User: The target is the protein component of ribonuclease P from Flavobacteriales.

Target sequence: MIKSLKSEKKIKKIFDNGLTIKQEALSLKFYNFKDNEKLFGVSVPKKNFKQAVKRNLLKRKIREQVISSNLYGSVSFGVSFFIIYNSKEILGSKEIKAALEVIAQKLALKN

Starting binder: NEEEEEESEEDRAERRRRRRERFKKFFQEKMKKAEAMYAAAAGGGDEEATEEFYEEFEIVAVVYEDVMEDFEDEDD

Co-folded model of the target and the binder:
């Protein structure tokens, strides 16, 4: 079962000490907690998408592609992360998947 | 343990408010530090470093507001 990242302590640690990998409109920010969890969240900017329905649809699309693109499988257990969307346009699922695949490749090179 | 200690809507709202204030303080402190580094970079004329600090600010702000919204939904 894939679980969302909601821990206040973990979120703060990711933003204090985490690493960032960027590709096009997407960013991965992550930290290795060296535990048995692998949690992630997806963030979409309110300034670019003021309607909550559109933000939630985009978040769901991105979550689906995190799984289907092998990005989730490429992240080691113990690592928790955020996927951050930073664009005014809504990318299609194909473009999102392609960007996540490149992020997964970059993440593998850092290991 | 007790039905009489059941959390009310007002108590849940207050707990969400306190959590939001803790996160707000955390991110405001990070933004203050990055703003000082941004000012130092801008005073030195390093536009690339200035843009990098600004981009990190935007990422932090996006995640902060989005995470706070998710916390409120989950508590419900």
């Amino acid at each position: 079962m894939i679980k969302s990242l909601k821990s206040e302590k973990k979120i703060k640690k990711i933003f204090d000490n985490g690493l960032t990998i960027k590709q096009e409109a997407l960013s991965l920010k992550f930290y290795n907690f060296k535990d048995n969890e692998k949690l992630f969240g997806v963030s979409v900017p309110k300034k670019n998408f003021k309607q909550a329905v559109k933000r939630n649809l985009l978040k769901r699309k991105i979550r689906e592609q995190v799984i289907s693109s092998n990005l989730y499988g490429s992240v080691s257990f113990g690592v928790s992360f955020f996927i951050i969307y930073n664009s005014k346009e809504i990318l299609g699922s194909k473009e999102i998947k392609a960007a996540l695949e490149v992020i997964a490749q970059k993440l593998a090179l850092k290991n | 343990n007790e039905e009489e200690e059941e959390e009310s809507e007002e108590d849940r709202a207050e707990r969400r408010r306190r959590r939001r204030e803790r996160f707000k303080k955390f991110f405001q402190e990070k933004m203050k530090k990055a703003e000082a580094m941004y000012a130092a970079a801008a005073g030195g004329g390093d536009e690339e470093a200035t843009e990098e600090f600004y981009e990190e600010f935007e990422i932090v702000a996006v995640v902060y507001e989005d995470v706070m919204e998710d916390f409120e939904d989950e508590d419900d």

How does this design sit on the target?

Reply: It lays two helices against the target. On the first, binder F23, F26 and F27 cover a patch around target I11 and F15. On the second, binder I59, V60, V62 and V63 line a surface that includes target F15, F82 and I84. Salt bridges surround this nonpolar core, mostly between binder acids and target lysines. Every structure and binding outcome here is computed rather than measured.

User: What does K to E at position 30 of the binder do?

Reply: Predicted affinity is about unchanged. K30, in the first helix, touches target F15, hydrogen-bonds to its backbone and forms a salt bridge with target D16. Glutamate might repel D16, but this candidate's pose is too uncertain to tell. The starting design remains the template, the best so far, on which each candidate is built.

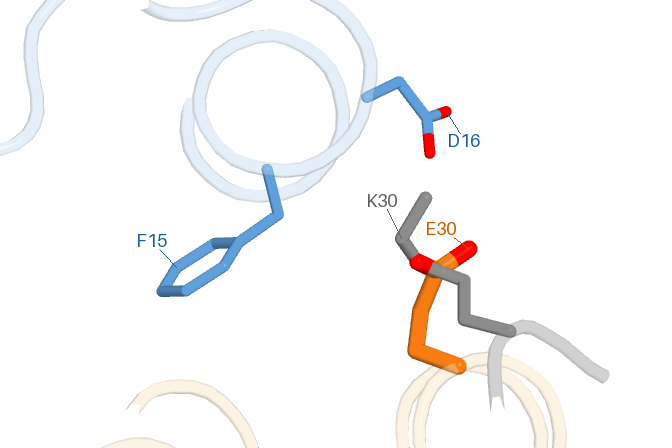
K to E at position 30 near target F15 and D16, with the old side chain gray, the new one orange and target residues blue. Each close-up shows one of several predicted models, with close polar atoms joined by dashes; some don't hold up in repeat predictions, and the text doesn't count them.

User: And K to Q at position 30, with V to T at position 60?

Reply: Predicted affinity rises, and this becomes the template. Q30 still touches target F15 and replaces the salt bridge to D16 with a hydrogen bond. T60, in the second helix, rests against F15 as valine does. Binder E58 also switches from target K47 to N86. Neither substitution can be credited alone.

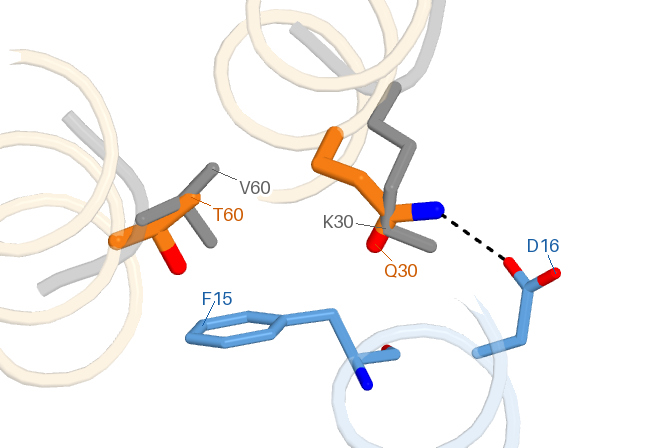
K to Q at position 30 and V to T at position 60, with target F15 and D16.

User: What about F to Y at position 26?

Reply: The binder is less likely to bind, by the model. Tyrosine keeps the ring's contacts with target K12, F15 and D16 and adds hydrogen bonds to D16 and the K12 backbone, while binder E58 regains target K47. These gains don't explain the decline; perhaps taking the hydroxyl out of water costs more than its bonds repay.

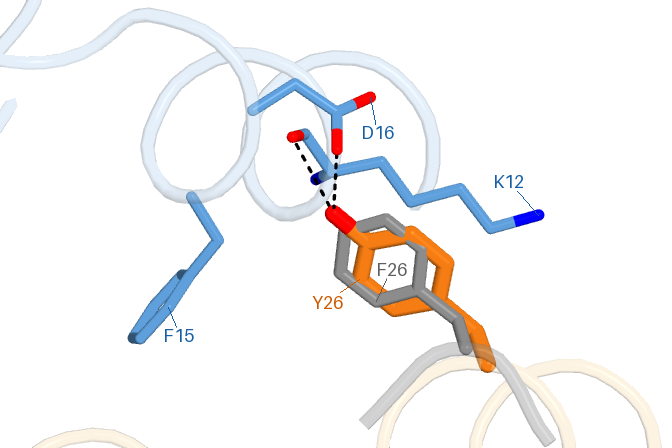
F to Y at position 26, beside target K12, F15 and D16.

User: How does E to H at position 58 fare?

Reply: Predicted affinity holds level, so the template stays. Both side chains hydrogen-bond from the second helix to target loop residue N86, and histidine also leans against it. The negative charge seems dispensable here.

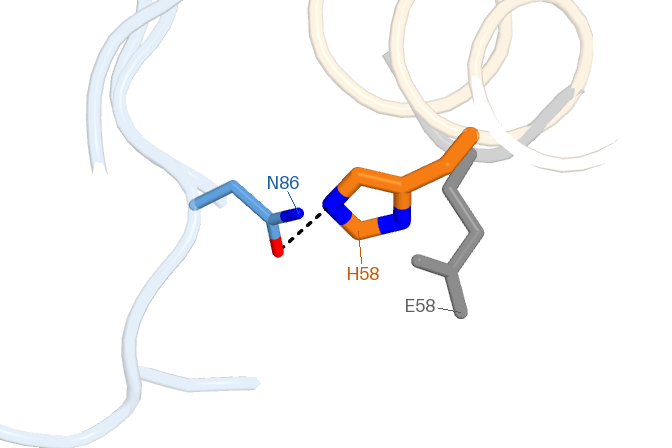
E to H at position 58, next to target N86.

User: Take Q to L at position 30 together with D to A at position 66.

Reply: Predicted affinity falls, and the pose becomes uncertain. In the template, Q30 hydrogen-bonds to target D16, while D66, in the second helix, hydrogen-bonds to target S43 and pairs with K59. Neither new side chain can make such bonds, though either loss or both could be responsible.

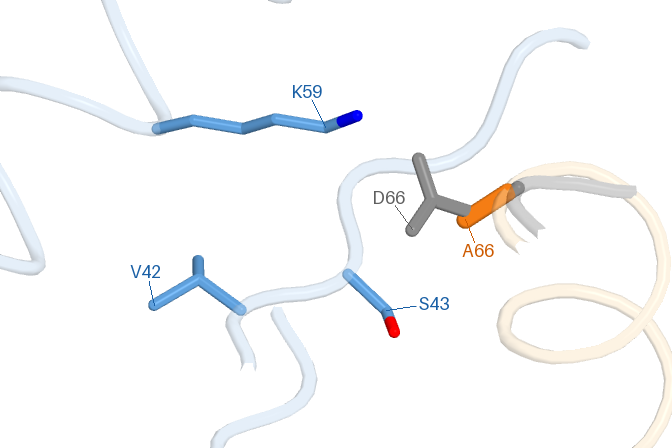
D to A at position 66, with target V42, S43 and K59.

User: What happens with E to F at position 55?

Reply: There is no real change in predicted affinity, and the template is kept. E55, in the second helix, lies along target K22 and forms a salt bridge with it. Phenylalanine keeps only the nonpolar contact, and binder I59 loses touch with target S27. The ring may roughly make up for the missing charge pair.

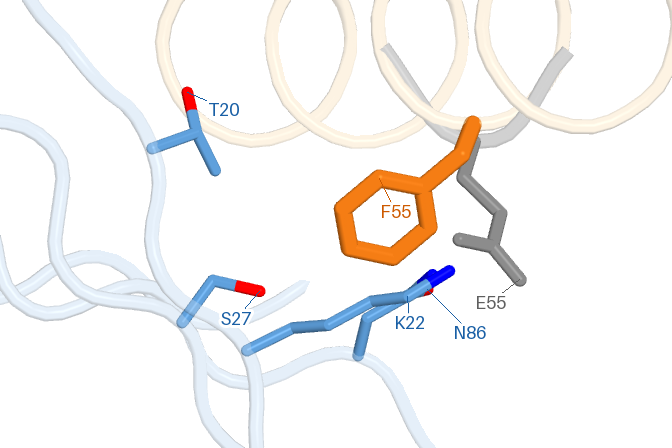
E to F at position 55, among target T20, K22, S27 and N86.

User: And E to Q at position 56, plus E to H at position 58?

Reply: By the model, this candidate is about as likely to bind as the template, which stays. Q56 exchanges a salt bridge with target K29 for hydrogen bonds to K29 and T20. H58 again meets target N86, and binder I59 picks up target F15. Since H58 alone makes little difference, a neutral amide appears acceptable at 56.

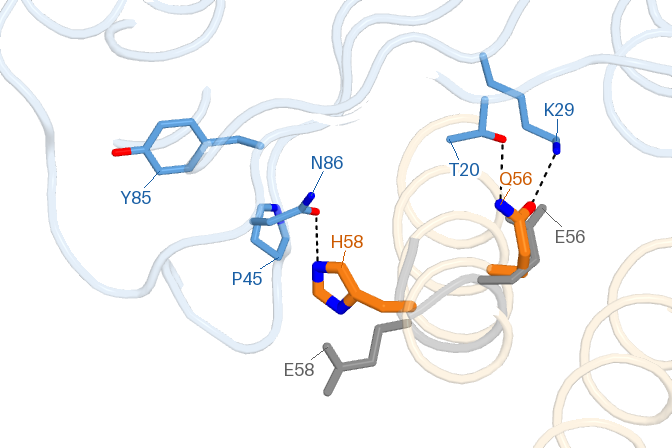
E to Q at position 56 and E to H at position 58, with target T20, K29 and N86.

User: What about R to K at position 22?

Reply: Predicted affinity drops. Binder R22, in the first helix, forms a salt bridge with target E8, despite lying near the positive K12. Lysine only grazes either one. It carries the same charge, but probably lacks the reach and broad bonding tip that let arginine hold E8.

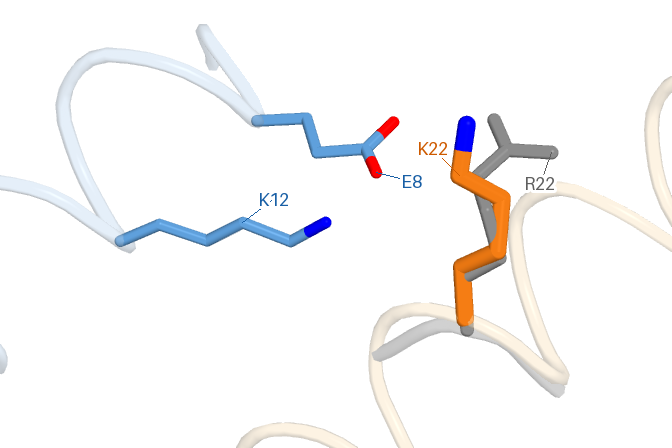
R to K at position 22, facing target E8 and K12.

User: What does E to D at position 56 do?

Reply: It makes binding less likely, by the model. The shorter acid pairs with target K22 instead of K29. Other contacts slip too: binder F27 from target I11, E55 from its close fit along K22, and I59 from S27. Length seems to matter more than charge here.

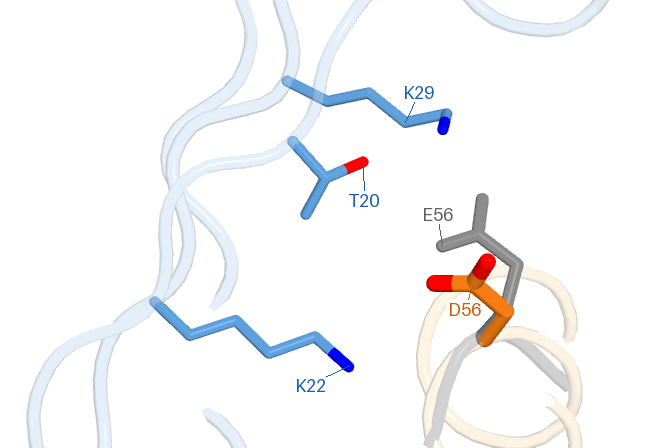
E to D at position 56, with target T20, K22 and K29.

User: And V to Q at position 62?

Reply: Predicted affinity falls, with no reliable placement of the binder. V62, in the second helix, nestles among target S43, V44, P45 and I84. A longer, polar side chain plausibly fits poorly in that close, largely nonpolar space.

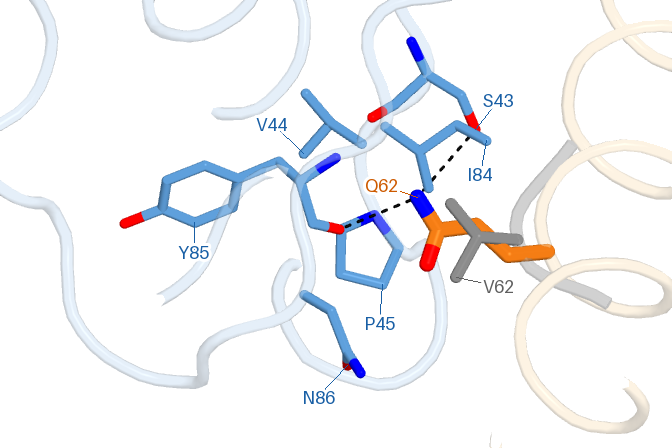
V to Q at position 62, amid target S43, V44, P45 and I84.

User: How about I to Y at position 59?

Reply: The candidate is far less likely to bind, by the model. Binder I59 sits against S27 and I84 on the target's strands. Tyrosine may be too bulky to let the helix lie there, although the pose is too doubtful to show a clash.

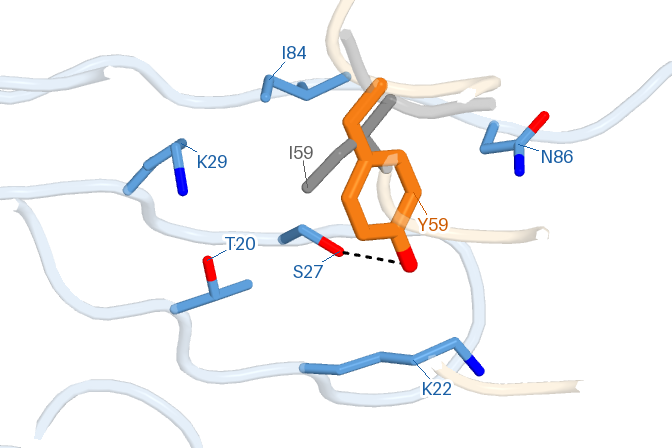
I to Y at position 59, with target residues including S27 and I84.

User: What comes of R to Q at position 22 with F to W at position 26?

Reply: Predicted affinity falls sharply, and the binder's position is unclear. Glutamine cannot reproduce arginine's salt bridge with target E8, and tryptophan may crowd the space phenylalanine fills beside target K12, F15 and D16. Their shares of the loss cannot be separated.

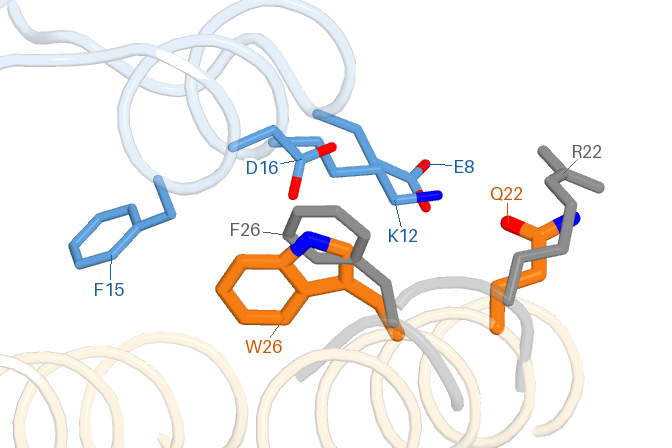
R to Q at position 22 and F to W at position 26, near target E8, K12, F15 and D16.

User: What about E to L at position 55?

Reply: Predicted affinity rises, making this the new template. Leucine gives up the salt bridge but stays against target K22, and binder I59 parts from target S27. Phenylalanine shows the same pattern without a gain, so contacts alone don't explain the difference. Leucine may fit the lysine's hydrocarbon stem better, or better support the helix.

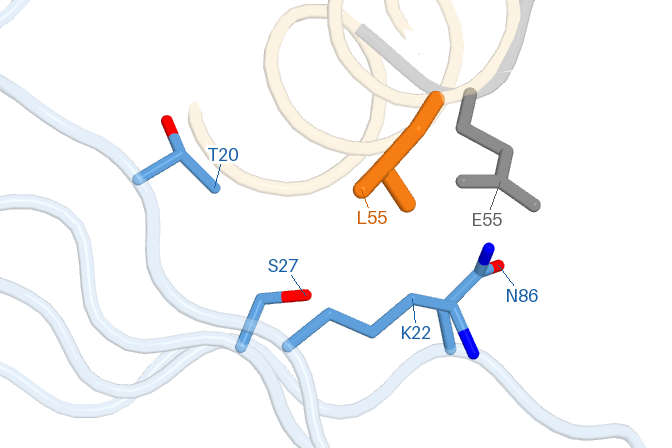
E to L at position 55, among target T20, K22, S27 and N86.

User: And E to F at position 56?

Reply: By the model, binding becomes less likely. In this template, E56 hydrogen-bonds to target T20 and pairs with K29, whereas phenylalanine merely rests against K29. Considering glutamine and aspartate too, this spot seems to need a polar group long enough to bond with K29.

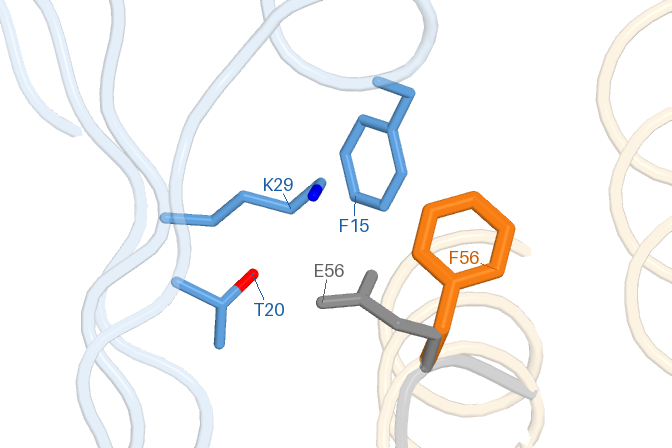
F in place of E at position 56, with target F15, T20 and K29.

User: Take F to Y at position 23 and E to D at position 58.

Reply: Predicted affinity stays much the same, as does the template. Y23 keeps the ring against target E8 and I11 and adds a hydrogen bond to the E8 backbone. D58 loses the hydrogen bond to target N86, hardly reaching it. The effects could cancel, or both could be small.

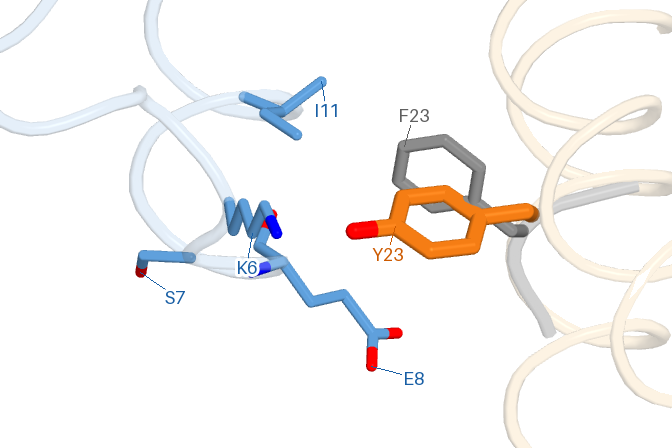
F to Y at position 23, beside target K6, S7, E8 and I11.

User: What does F to T at position 27 do?

Reply: Predicted affinity falls steeply, leaving no trustworthy pose. Binder F27 covers target I11 and F15 from the first helix. Threonine is small, polar and less suited to helices, so it probably leaves that greasy patch poorly covered.

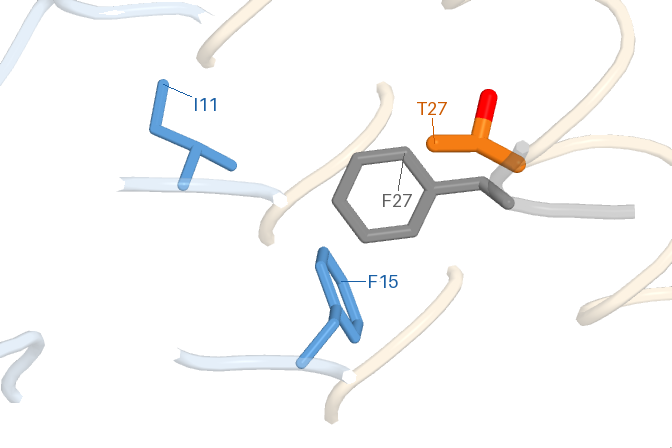
F to T at position 27, opposite target I11 and F15.

User: And E to L at position 74?

Reply: This candidate is more likely to bind, by the model, and becomes the template. E74, in the binder's tail, pairs with target K6 in the starting design but has no stable partner by this stage. Leucine settles against K6, and binder D75 bonds to that residue backbone to backbone. Binder F23 gains target K12, and I59 regains S27.

Meanwhile, binder R19 leaves the K6 backbone, and R22 loses both its salt bridge to target E8 and its unfavorable closeness to K12. Anchoring the tail may drive the gain, but the rearrangement is wider than that.

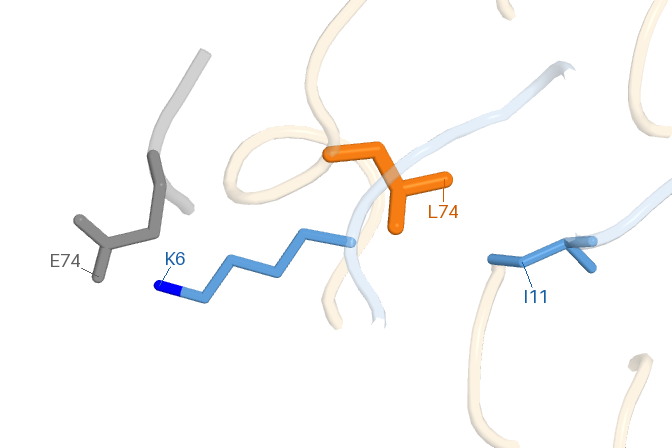
E to L at position 74 near target K6 and I11, with the old binder laid onto the new pose.

User: What about N to D at position 1?

Reply: Predicted affinity is essentially the same, and the template stands. Neither side chain at this end of the binder makes lasting contact with the target.

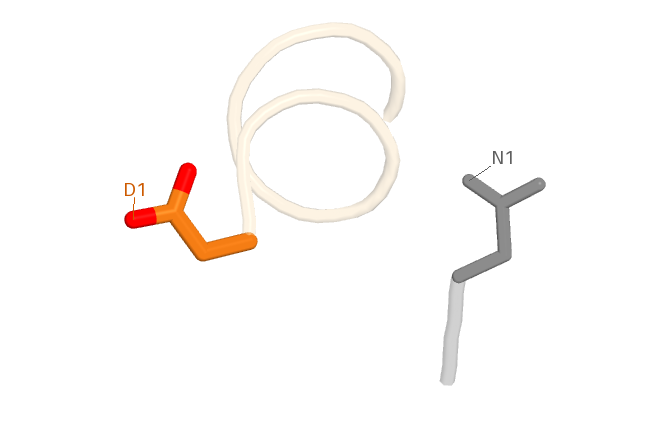
N to D at position 1, with the old binder laid onto the new pose and no target residue near enough to draw.

User: And E to D at position 58 by itself?

Reply: The model finds binding about equally likely, so the substitution is not carried forward. E58 touches and hydrogen-bonds to target N86, which aspartate only brushes. That contact apparently contributes little.

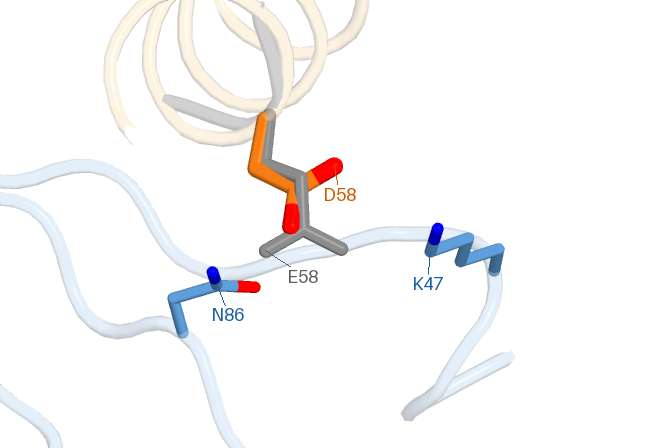
E to D at position 58, with target K47 and N86.

User: Which design is best overall?

Reply: It is the template carrying K to Q at position 30, V to T at position 60, and E to L at positions 55 and 74. Its predicted affinity is far above the starting design's, and its interface is modelled with confidence.

Final binder: NEEEEEESEEDRAERRRRRRERFKKFFQEQMKKAEAMYAAAAGGGDEEATEEFYLEFEITAVVYEDVMEDFEDLDD

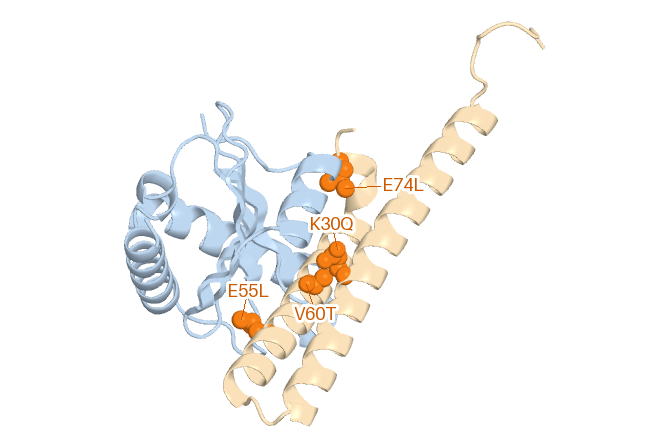
The whole final complex, with the target pale blue, the binder pale orange and side chains that differ from the start as orange spheres.

User: What does this target want from a binder?

Reply: The predictions favor a closely fitted nonpolar core. Binder F23, F26 and F27 cover the target helix around I11 and F15, while compact I59, V62 and V63 meet the surface around I84. They also favor leucines at 55 and 74, against target K22 and K6, so a target lysine need not be met with an acid.

Around the core, they favor a long polar side chain at 56 for target K29 and an arginine for target E8, supplied in the final design by R19 rather than R22. Q30 and T60 are supported only as a pair. Binder D66 and E69 keep salt bridges to target K59 and R55, though neither is tested alone. Positions 1 and 58 tolerate the changes tried.

The predictions disfavor tyrosine at 26 or 59, a small polar residue at 27, a long polar one at 62, and a short acid or aromatic ring at 56. Lysine at 22 is also disfavored where that position holds E8, as is stripping the polar groups from 30 and 66 together.